# An antibody Fv against the UPF0223 protein B1NLA3E_05775

The target was the UPF0223 protein B1NLA3E_05775 from Bacillales.

Target sequence: MEYQYPIEIDWSTNEIVDVIKFFECVEKGYEKGIDREELMKAYRRFKEIVPGKAQEKKICAEFEETSGFSPYLTVKAGKESNGLKIIKMKKR

Starting heavy (HC) and light (LC) variable domains, each numbered sequentially: VH: EVQLQESGPSLVKPSQTLSLTCSVTGDSVSGAAWSWIRKFPGNKLEYMGYINTRGRTYYHPSLKSRISITRDTSKNQYYLQLNSVTTEDTATYYCARWGLAYWGQGTSVTVSS VL: DIVLTQSPATLSVTPGDSVSLSCRASQSILIALHWYQQKSHESPRLLIKYALMLHSGIPSRFSGSGSGTDFTLSINSVETEDFGMYFCQQSLSRPSTFGGGTKLEIK

In silico complex, binder last:
């Protein structure tokens, strides 16, 4: 894969790592499940790096096109979990 | 668990078409991107290309004129077709899921007259 | 194409030694560099992604470092199951490319 996780050339190394950590949380959500607090912490950091809605949508769509994992639905589940510790997602 | 298994001929004659199948279990072919990678004698690895969740393909430029990656979501399989093979296409062929954490066992293909 | 040059070609060590394997890119690939292990008659196994991120299930004696053009895979206290081939791969620029490999063998 030429682009396993979407990376923007103008991000610092720390920003790239933090964006990848968010996408790994999404991946874990579809595999074994992800701790809700860990997911939401990673998402908040991702939003600091990608504050614009258009860029967020583009980057998350690029990830979904190759992984089949939805960052949007995963974060939504985290926001709506109402106290659940583990978020577990399923494809289709 | 996600599992991938390659199948196809082990011997192909020069100028013929190499056709390989990857059978996927534990995941849906339509729900991810899927790759073909080959390993030449002498341990050189080449990323051949992939097909994404929308069915779009991306190919190594050196193979673009003779490679095709397709899928059949009803059979949960995806395919490699390599036209006009030569002895230089002799390799072990792997299928792999996007992210390259899940690989098939590999299938050895020899191109010889 | 981005060329990845791995060195040394072969590294002979005794179990318990700590080692470092090098991968150099012909141009900057930021941190889009991944490490794989391949033992005889096995498929490649992902060890490290994005230069420094340990893949799930990989022992902590493996670590990665570097950015830009110079990257290192380190194995702290080599175990007998660690012998085999090691490859680096870049995913920043199409086509994705692999290094030529380093063979880690028993001394």
């Amino acid at each position: 894969m030429e682009y396993q996780y979407p990376i923007e050339i103008d991000w610092s190394t720390n920003e790239i790592v933090d964006v990848i950590k968010f996408f790994e949380c999404v991946e874990k959500g579809y595999e074994k499940g992800i701790d809700r607090e860990e997911l939401m912490k990673a998402y908040r950091r991702f939003k600091e790096i990608v504050p614009g809605k258009a860029q967020e949508k583009k980057i998350c769509a690029e990830f979904e096109e190759t992984s089949g994992f939805s960052p949007y639905l995963t974060v939504k589940a985290g926001k709506e979990s109402n106290g659940l510790k583990i978020i577990k997602m399923k494809k289709r | 668990e996600v599992q991938l298994q390659e199948s196809g001929p082990s011997l192909v004659k020069p100028s013929q078409t190499l056709s390989l199948t990857c059978s996927v279990t534990g995941d849906s072919v339509s729900g991810a991107a899927w790759s073909w990678i080959r390993k030449f004698p002498g341990n050189k690895l080449e990323y051949m290309g992939y097909i994404n969740t929308r069915g779009r393909t991306y190919y190594h430029p050196s193979l673009k004129s003779r490679i095709s990656i397709t899928r059949d979501t009803s059979k949960n399989q995806y395919y490699l077709q390599l036209n006009s093979v030569t002895t230089e296409d002799t390799a072990t062929y792997y299928c792999a899921r996007w992210g390259l954490a899940y690989w098939g066992q590999g299938t050895s293909v020899t191109v010889s007259s | 194409d981005i060329v990845l040059t791995q060195s040394p070609a072969t590294l002979s060590v005794t179990p318990g030694d700590s080692v470092s394997l090098s991968c150099r890119a012909s141009q900057s690939i930021l941190i889009a560099l991944h490490w794989y292990q391949q033992k005889s008659h096995e498929s490649p196994r992902l060890l490290i992604k994005y230069a420094l991120m340990l893949h799930s299930g990989i022992p902590s004696r493996f670590s990665g470092s570097g950015s830009g053009t110079d990257f290192t895979l380190s194995i702290n206290s080599v175990e007998t199951e660690d012998f085999g081939m090691y490859f680096c791969q870049q995913s920043l620029s199409r086509p994705s490319t692999f290094g030529g490999g380093t063979k880690l063998e028993i001394k």

All structures and outcomes here came from computational prediction, not measurement, and real binding may differ.

## The light chain and the target's N-terminal region

We began with LC Ile31Gln + Lys49His + Tyr50Met, which ranked far lower than the starting parent sequence. No reliable pose emerged, so let's consider what was replaced. Ile31 had packed against target Thr13 and Ile16, and Lys49 had formed a salt bridge with target Glu24. Tyr50 had covered target Gln4, Tyr5, Ile7 and Ile20 while hydrogen-bonding to the Tyr5 backbone. Any of these losses could have mattered.

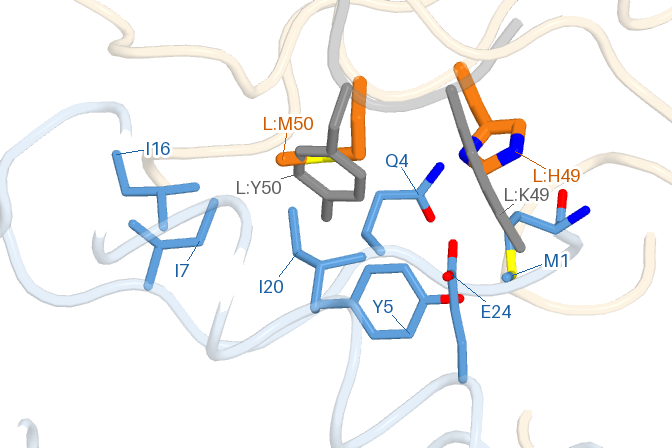
LC Tyr50Met and Lys49His near target Tyr5, Ile20 and Glu24, with old side chains gray, new ones orange and target residues blue. Throughout, dashed lines are the polar contacts of just the one model drawn; the text counts only contacts that most of the models share.

In trial 2, LC Ser91Asn + Leu92Glu + Arg94Asn was predicted to be strongly deleterious, and the complex could not be modelled with confidence. In this CDR-L3 loop, Arg94 had paired with target Glu2, and the Leu92 backbone had bonded to target Tyr3. Removing a positive charge and adding a negative one plausibly clashed with that acidic neighborhood.

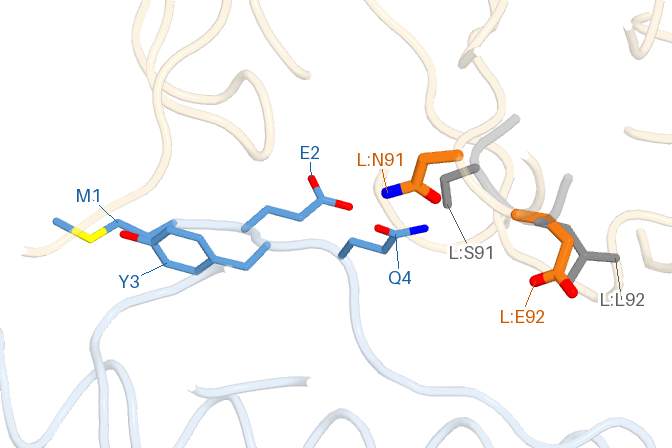
LC Ser91Asn and Leu92Glu beside target Glu2, Tyr3 and Gln4.

Trial 3, HC Arg54Glu + LC Ser91Ala + LC Leu92Glu, was also heavily disfavored by the calculation, with no dependable pose. HC Arg54 had formed a salt bridge with target Glu65, so the reversal could have turned attraction into repulsion. Notice that LC Leu92Glu appeared in both this trial and the previous one, though never alone.

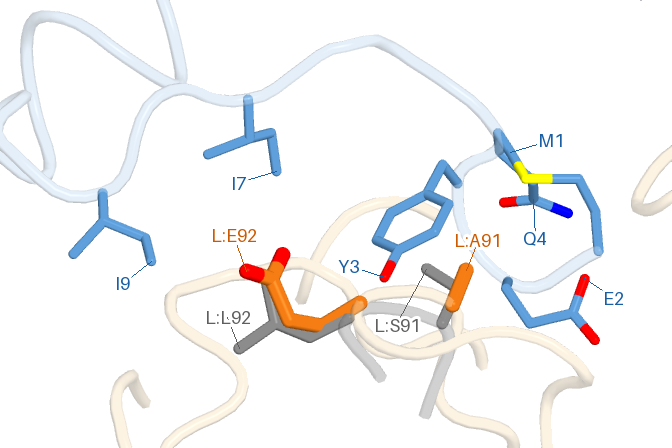
LC Ser91Ala and Leu92Glu, laid onto the parent's pose near target Glu2, Tyr3 and Gln4.

## Around target Glu2, Tyr3 and Gln4

HC Ser30Gly + HC Tyr50Trp + LC Leu92Phe, in trial 4, was predicted to be neutral. The larger HC Trp50 reached target Tyr3, but LC Phe92 lost the backbone hydrogen bond to that residue. HC position 30 had hardly been engaged. Gain and loss may have cancelled, and the parent sequence stayed.

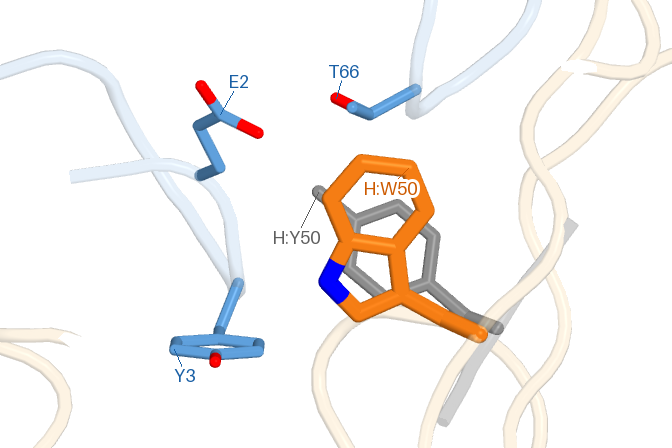
HC Tyr50Trp near target Glu2, Tyr3 and Thr66.

Trial 5, HC Tyr102Asn + LC Ser91Leu + LC Ser93Gly, ranked about level and was not kept. All three original residues had only grazed the target. LC Leu91 now packed against target Tyr3 and Gln4, but contacts with target Val17, Glu65 and Lys91 were lost elsewhere, perhaps offsetting the gain.

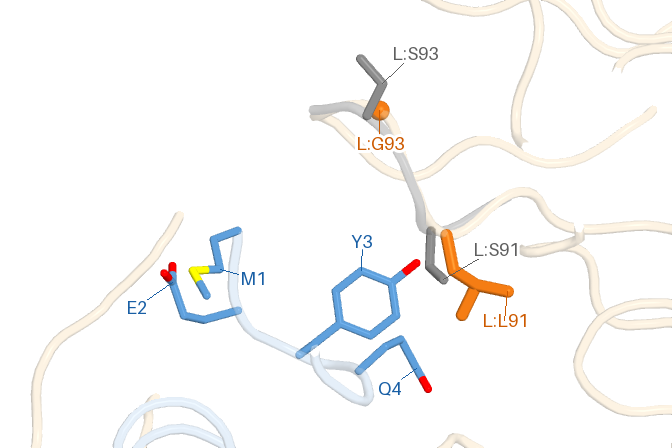
LC Ser91Leu and Ser93Gly beside target Glu2, Tyr3 and Gln4.

With LC Ser91Pro alone, in trial 6, predicted binding was weaker. Proline actually gained a backbone hydrogen bond with target Glu2, so the contacts did not explain the drop. Its ring may have constrained CDR-L3 unfavorably.

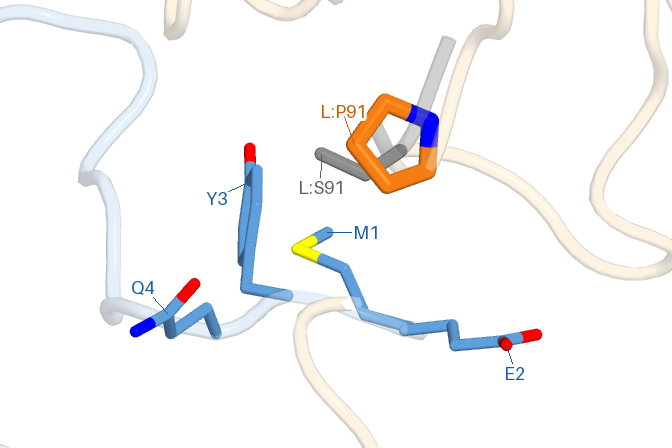
LC Ser91Pro beside target Met1, Glu2, Tyr3 and Gln4.

Trial 7, HC Leu100Met, was predicted to strengthen binding and became the parent sequence. In CDR-H3, leucine had made no consistent contact, while methionine just brushed target Gln4. That was little to explain a gain, though a flexible, unbranched side chain may have fitted better beside the target's N-terminus.

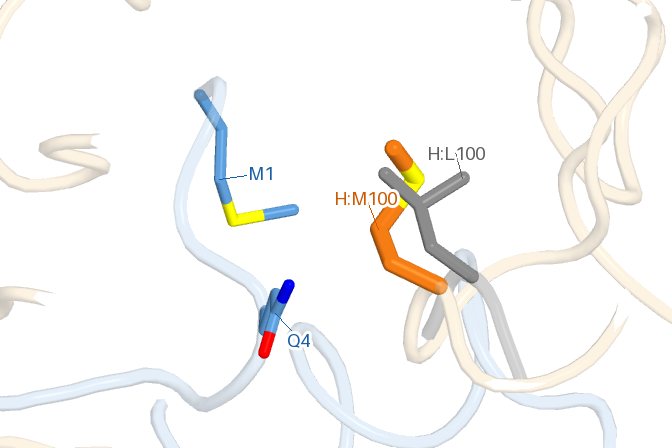
HC Leu100Met near target Met1 and Gln4.

## The acidic helix and the neighboring N-terminus

In trial 8, HC Ala33Leu + HC Asn52Arg + LC Arg94Lys was predicted to be beneficial, and all three were carried forward. HC Leu33 kept alanine's packing and backbone hydrogen bond with target Thr66 and extended to target Glu2 and Tyr3. Where asparagine had only skimmed target Glu65, HC Arg52 formed salt bridges with target Glu2, Glu62 and Glu65. LC position 94 shifted from target Glu2 to Met1.

Elsewhere, HC Arg97 gained contacts with target Ser67 and Phe69, while some backbone hydrogen bonds disappeared. Fuller packing and complementary charge were plausible reasons for the gain, but no single substitution could be credited.

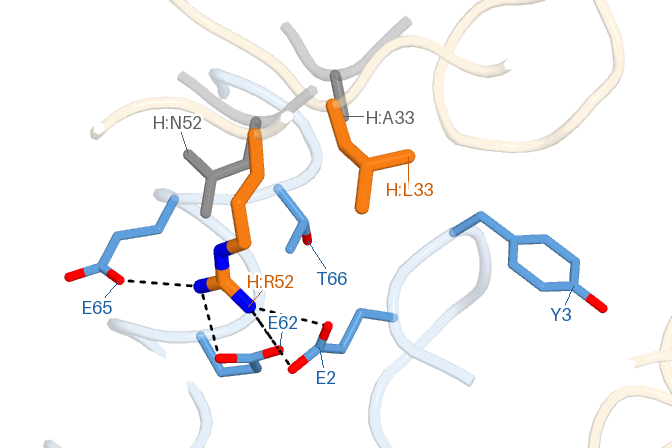
HC Ala33Leu and Asn52Arg among target Glu2, Tyr3, Glu62, Glu65 and Thr66.

Trial 9, HC Gly99Asn + LC Tyr50Glu + LC Ser91Thr, ranked far below this new parent sequence and gave no trustworthy pose. HC Gly99 and LC Ser91 had made backbone hydrogen bonds with target Tyr3 and Met1, respectively, which added bulk might have disturbed. LC Tyr50Glu also put a charge where an aromatic ring had covered target Ile7 and Ile20.

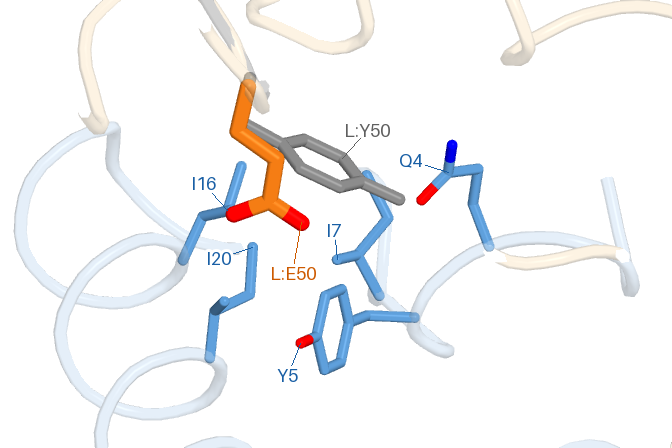
LC Tyr50Glu, laid onto the parent's pose near target Tyr5, Ile7 and Ile20.

The calculation favored trial 10, HC Tyr50His + HC Thr53Lys + LC Leu30Gly, which became the parent sequence. HC His50 preserved tyrosine's hydrogen bond and packing with target Glu2. HC Lys53 stayed against target Glu65, and neighboring HC Arg54 gained packing and a backbone hydrogen bond there. LC Gly30 gave up contact with target Ile9. The added positive charge may have suited the acidic helix, although Lys53 formed no salt bridge itself.

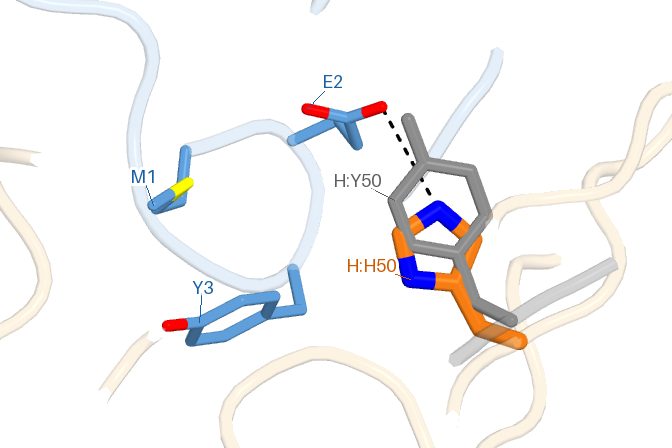
HC Tyr50His beside target Met1, Glu2 and Tyr3.

Trial 11, HC Arg52Tyr + HC Arg97Pro + LC Pro95Ser, was predicted to weaken binding greatly, leaving the pose uncertain. It removed the HC Arg52 salt bridge to target Glu62 and the HC Arg97 side chain that had met target Ser67 and Phe69. LC Pro95 had scarcely reached target Met1, but removing one proline and introducing another could also have reshaped both CDR3 loops.

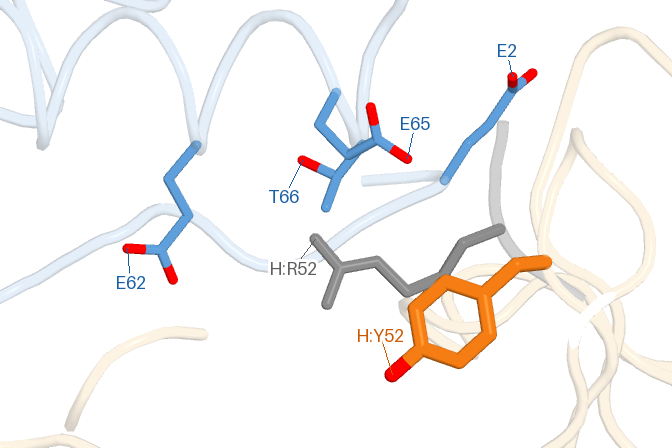
HC Arg52Tyr near target Glu2, Glu62, Glu65 and Thr66.

## The light-chain loops and the central aromatic residues

LC Leu92Met, in trial 12, made no appreciable difference to predicted binding and was not kept. Both side chains only grazed target Met1. Together with the earlier phenylalanine variant, this suggested a peripheral position tolerant of different hydrophobic residues.

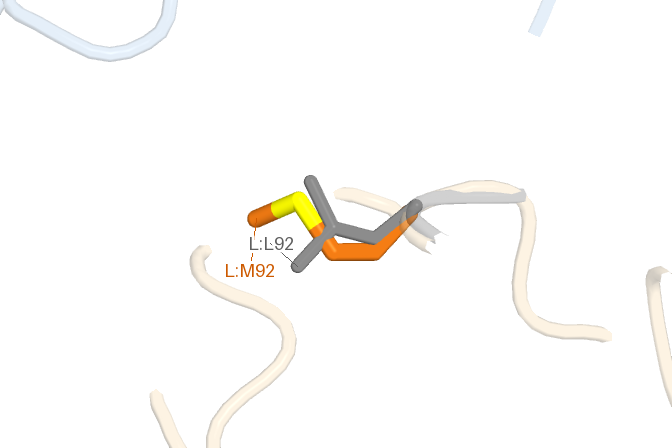
LC Leu92Met, with no target residue close enough to be drawn.

For trial 13, LC Ile31Tyr, predicted binding was much weaker. Tyrosine gained a hydrogen bond to target Thr13 but lost isoleucine's packing against target Ile16. Here was a useful lesson: a new polar contact apparently could not replace a compact hydrophobic fit on this helix.

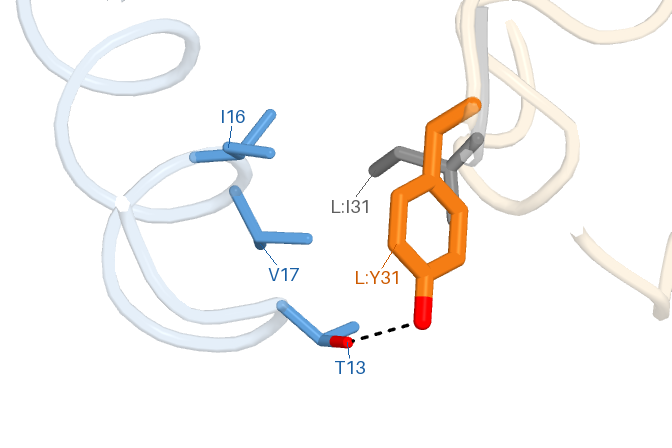
LC Ile31Tyr against target Thr13, Ile16 and Val17.

Trial 14, LC Met53His, ranked far lower too. Methionine had lain across target Val17 and Ile20, whereas histidine kept Ile20 but traded Val17 for Lys21. A rigid, polar ring probably covered this nonpolar patch less well than a flexible chain.

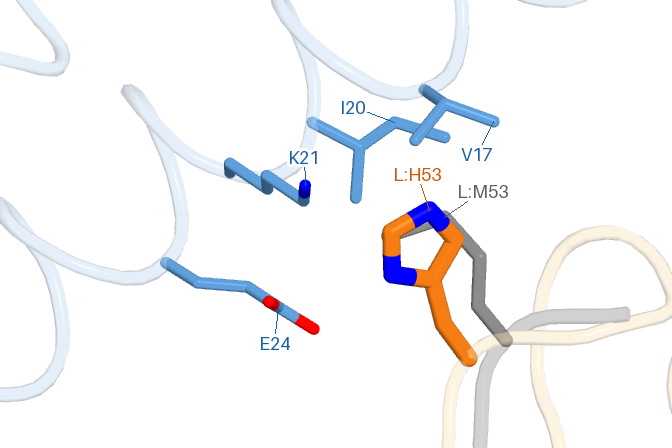
LC Met53His near target Val17, Ile20, Lys21 and Glu24.

In trial 15, HC Leu33His + HC Trp98Thr + LC Tyr50Thr was strongly disfavored, and no convincing pose was found. HC Trp98 had spanned target Tyr3, Gln4, Tyr5, Glu27, Phe63, Thr66 and Ser67, far more surface than threonine could cover. LC Tyr50 lost its ring as well, and HC Leu33 became polar, so the individual costs could not be separated.

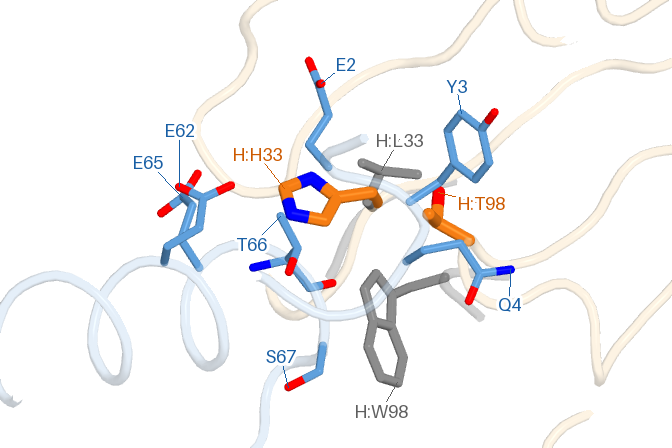
HC Trp98Thr and Leu33His, laid onto the parent's pose near target Tyr3, Gln4 and Thr66.

## What the predictions favor for this target

The best design came from trial 10 and ranked far above the start, with a confidently modelled interface. It carried HC Ala33Leu + Tyr50His + Asn52Arg + Thr53Lys + Leu100Met and LC Leu30Gly + Arg94Lys.

Its sequence: VH: EVQLQESGPSLVKPSQTLSLTCSVTGDSVSGALWSWIRKFPGNKLEYMGHIRKRGRTYYHPSLKSRISITRDTSKNQYYLQLNSVTTEDTATYYCARWGMAYWGQGTSVTVSS VL: DIVLTQSPATLSVTPGDSVSLSCRASQSIGIALHWYQQKSHESPRLLIKYALMLHSGIPSRFSGSGSGTDFTLSINSVETEDFGMYFCQQSLSKPSTFGGGTKLEIK

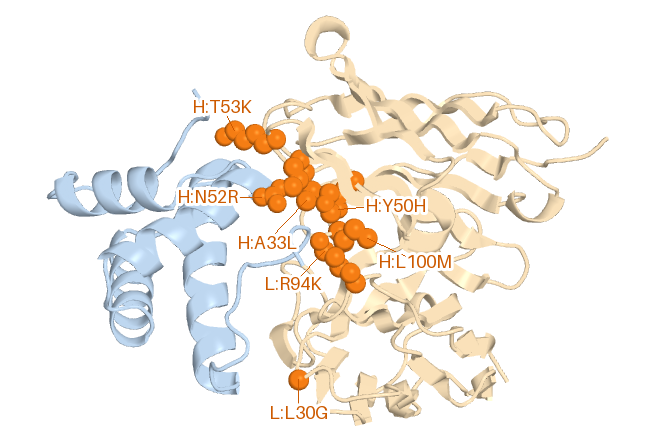
The whole final complex, with the target pale blue, the binder pale orange and side chains that differ from the start as orange spheres.

So what should we take away? At the center, the predictions favored a large aromatic at HC Trp98, linking the target's N-terminal loop to the helix bearing Phe63 and Thr66. Around it, HC Leu33 and Met100 packed against target Tyr3, HC Gly99 bonded to its backbone, and HC His50 hydrogen-bonded to target Glu2.

On the helix running through target Thr13, Ile16, Val17 and Ile20, they favored well-fitted nonpolar side chains, with LC Ile31 and Met53 having the clearest support. LC Tyr50 linked this patch to target Tyr5 and Ile7, and every variant lacking it fared badly, though always with other substitutions.

Near the target's glutamates, they favored positive charge: HC Arg52, Lys53 and Arg54 by Glu62 and Glu65, LC Lys94 by Glu2, and LC Lys49 by Glu24.

The predictions argued against polar rings at LC 31 or 53 and proline at LC 91. Less directly, they warned against shrinking HC Trp98 or LC Tyr50, and against placing acidic side chains near the target's glutamates.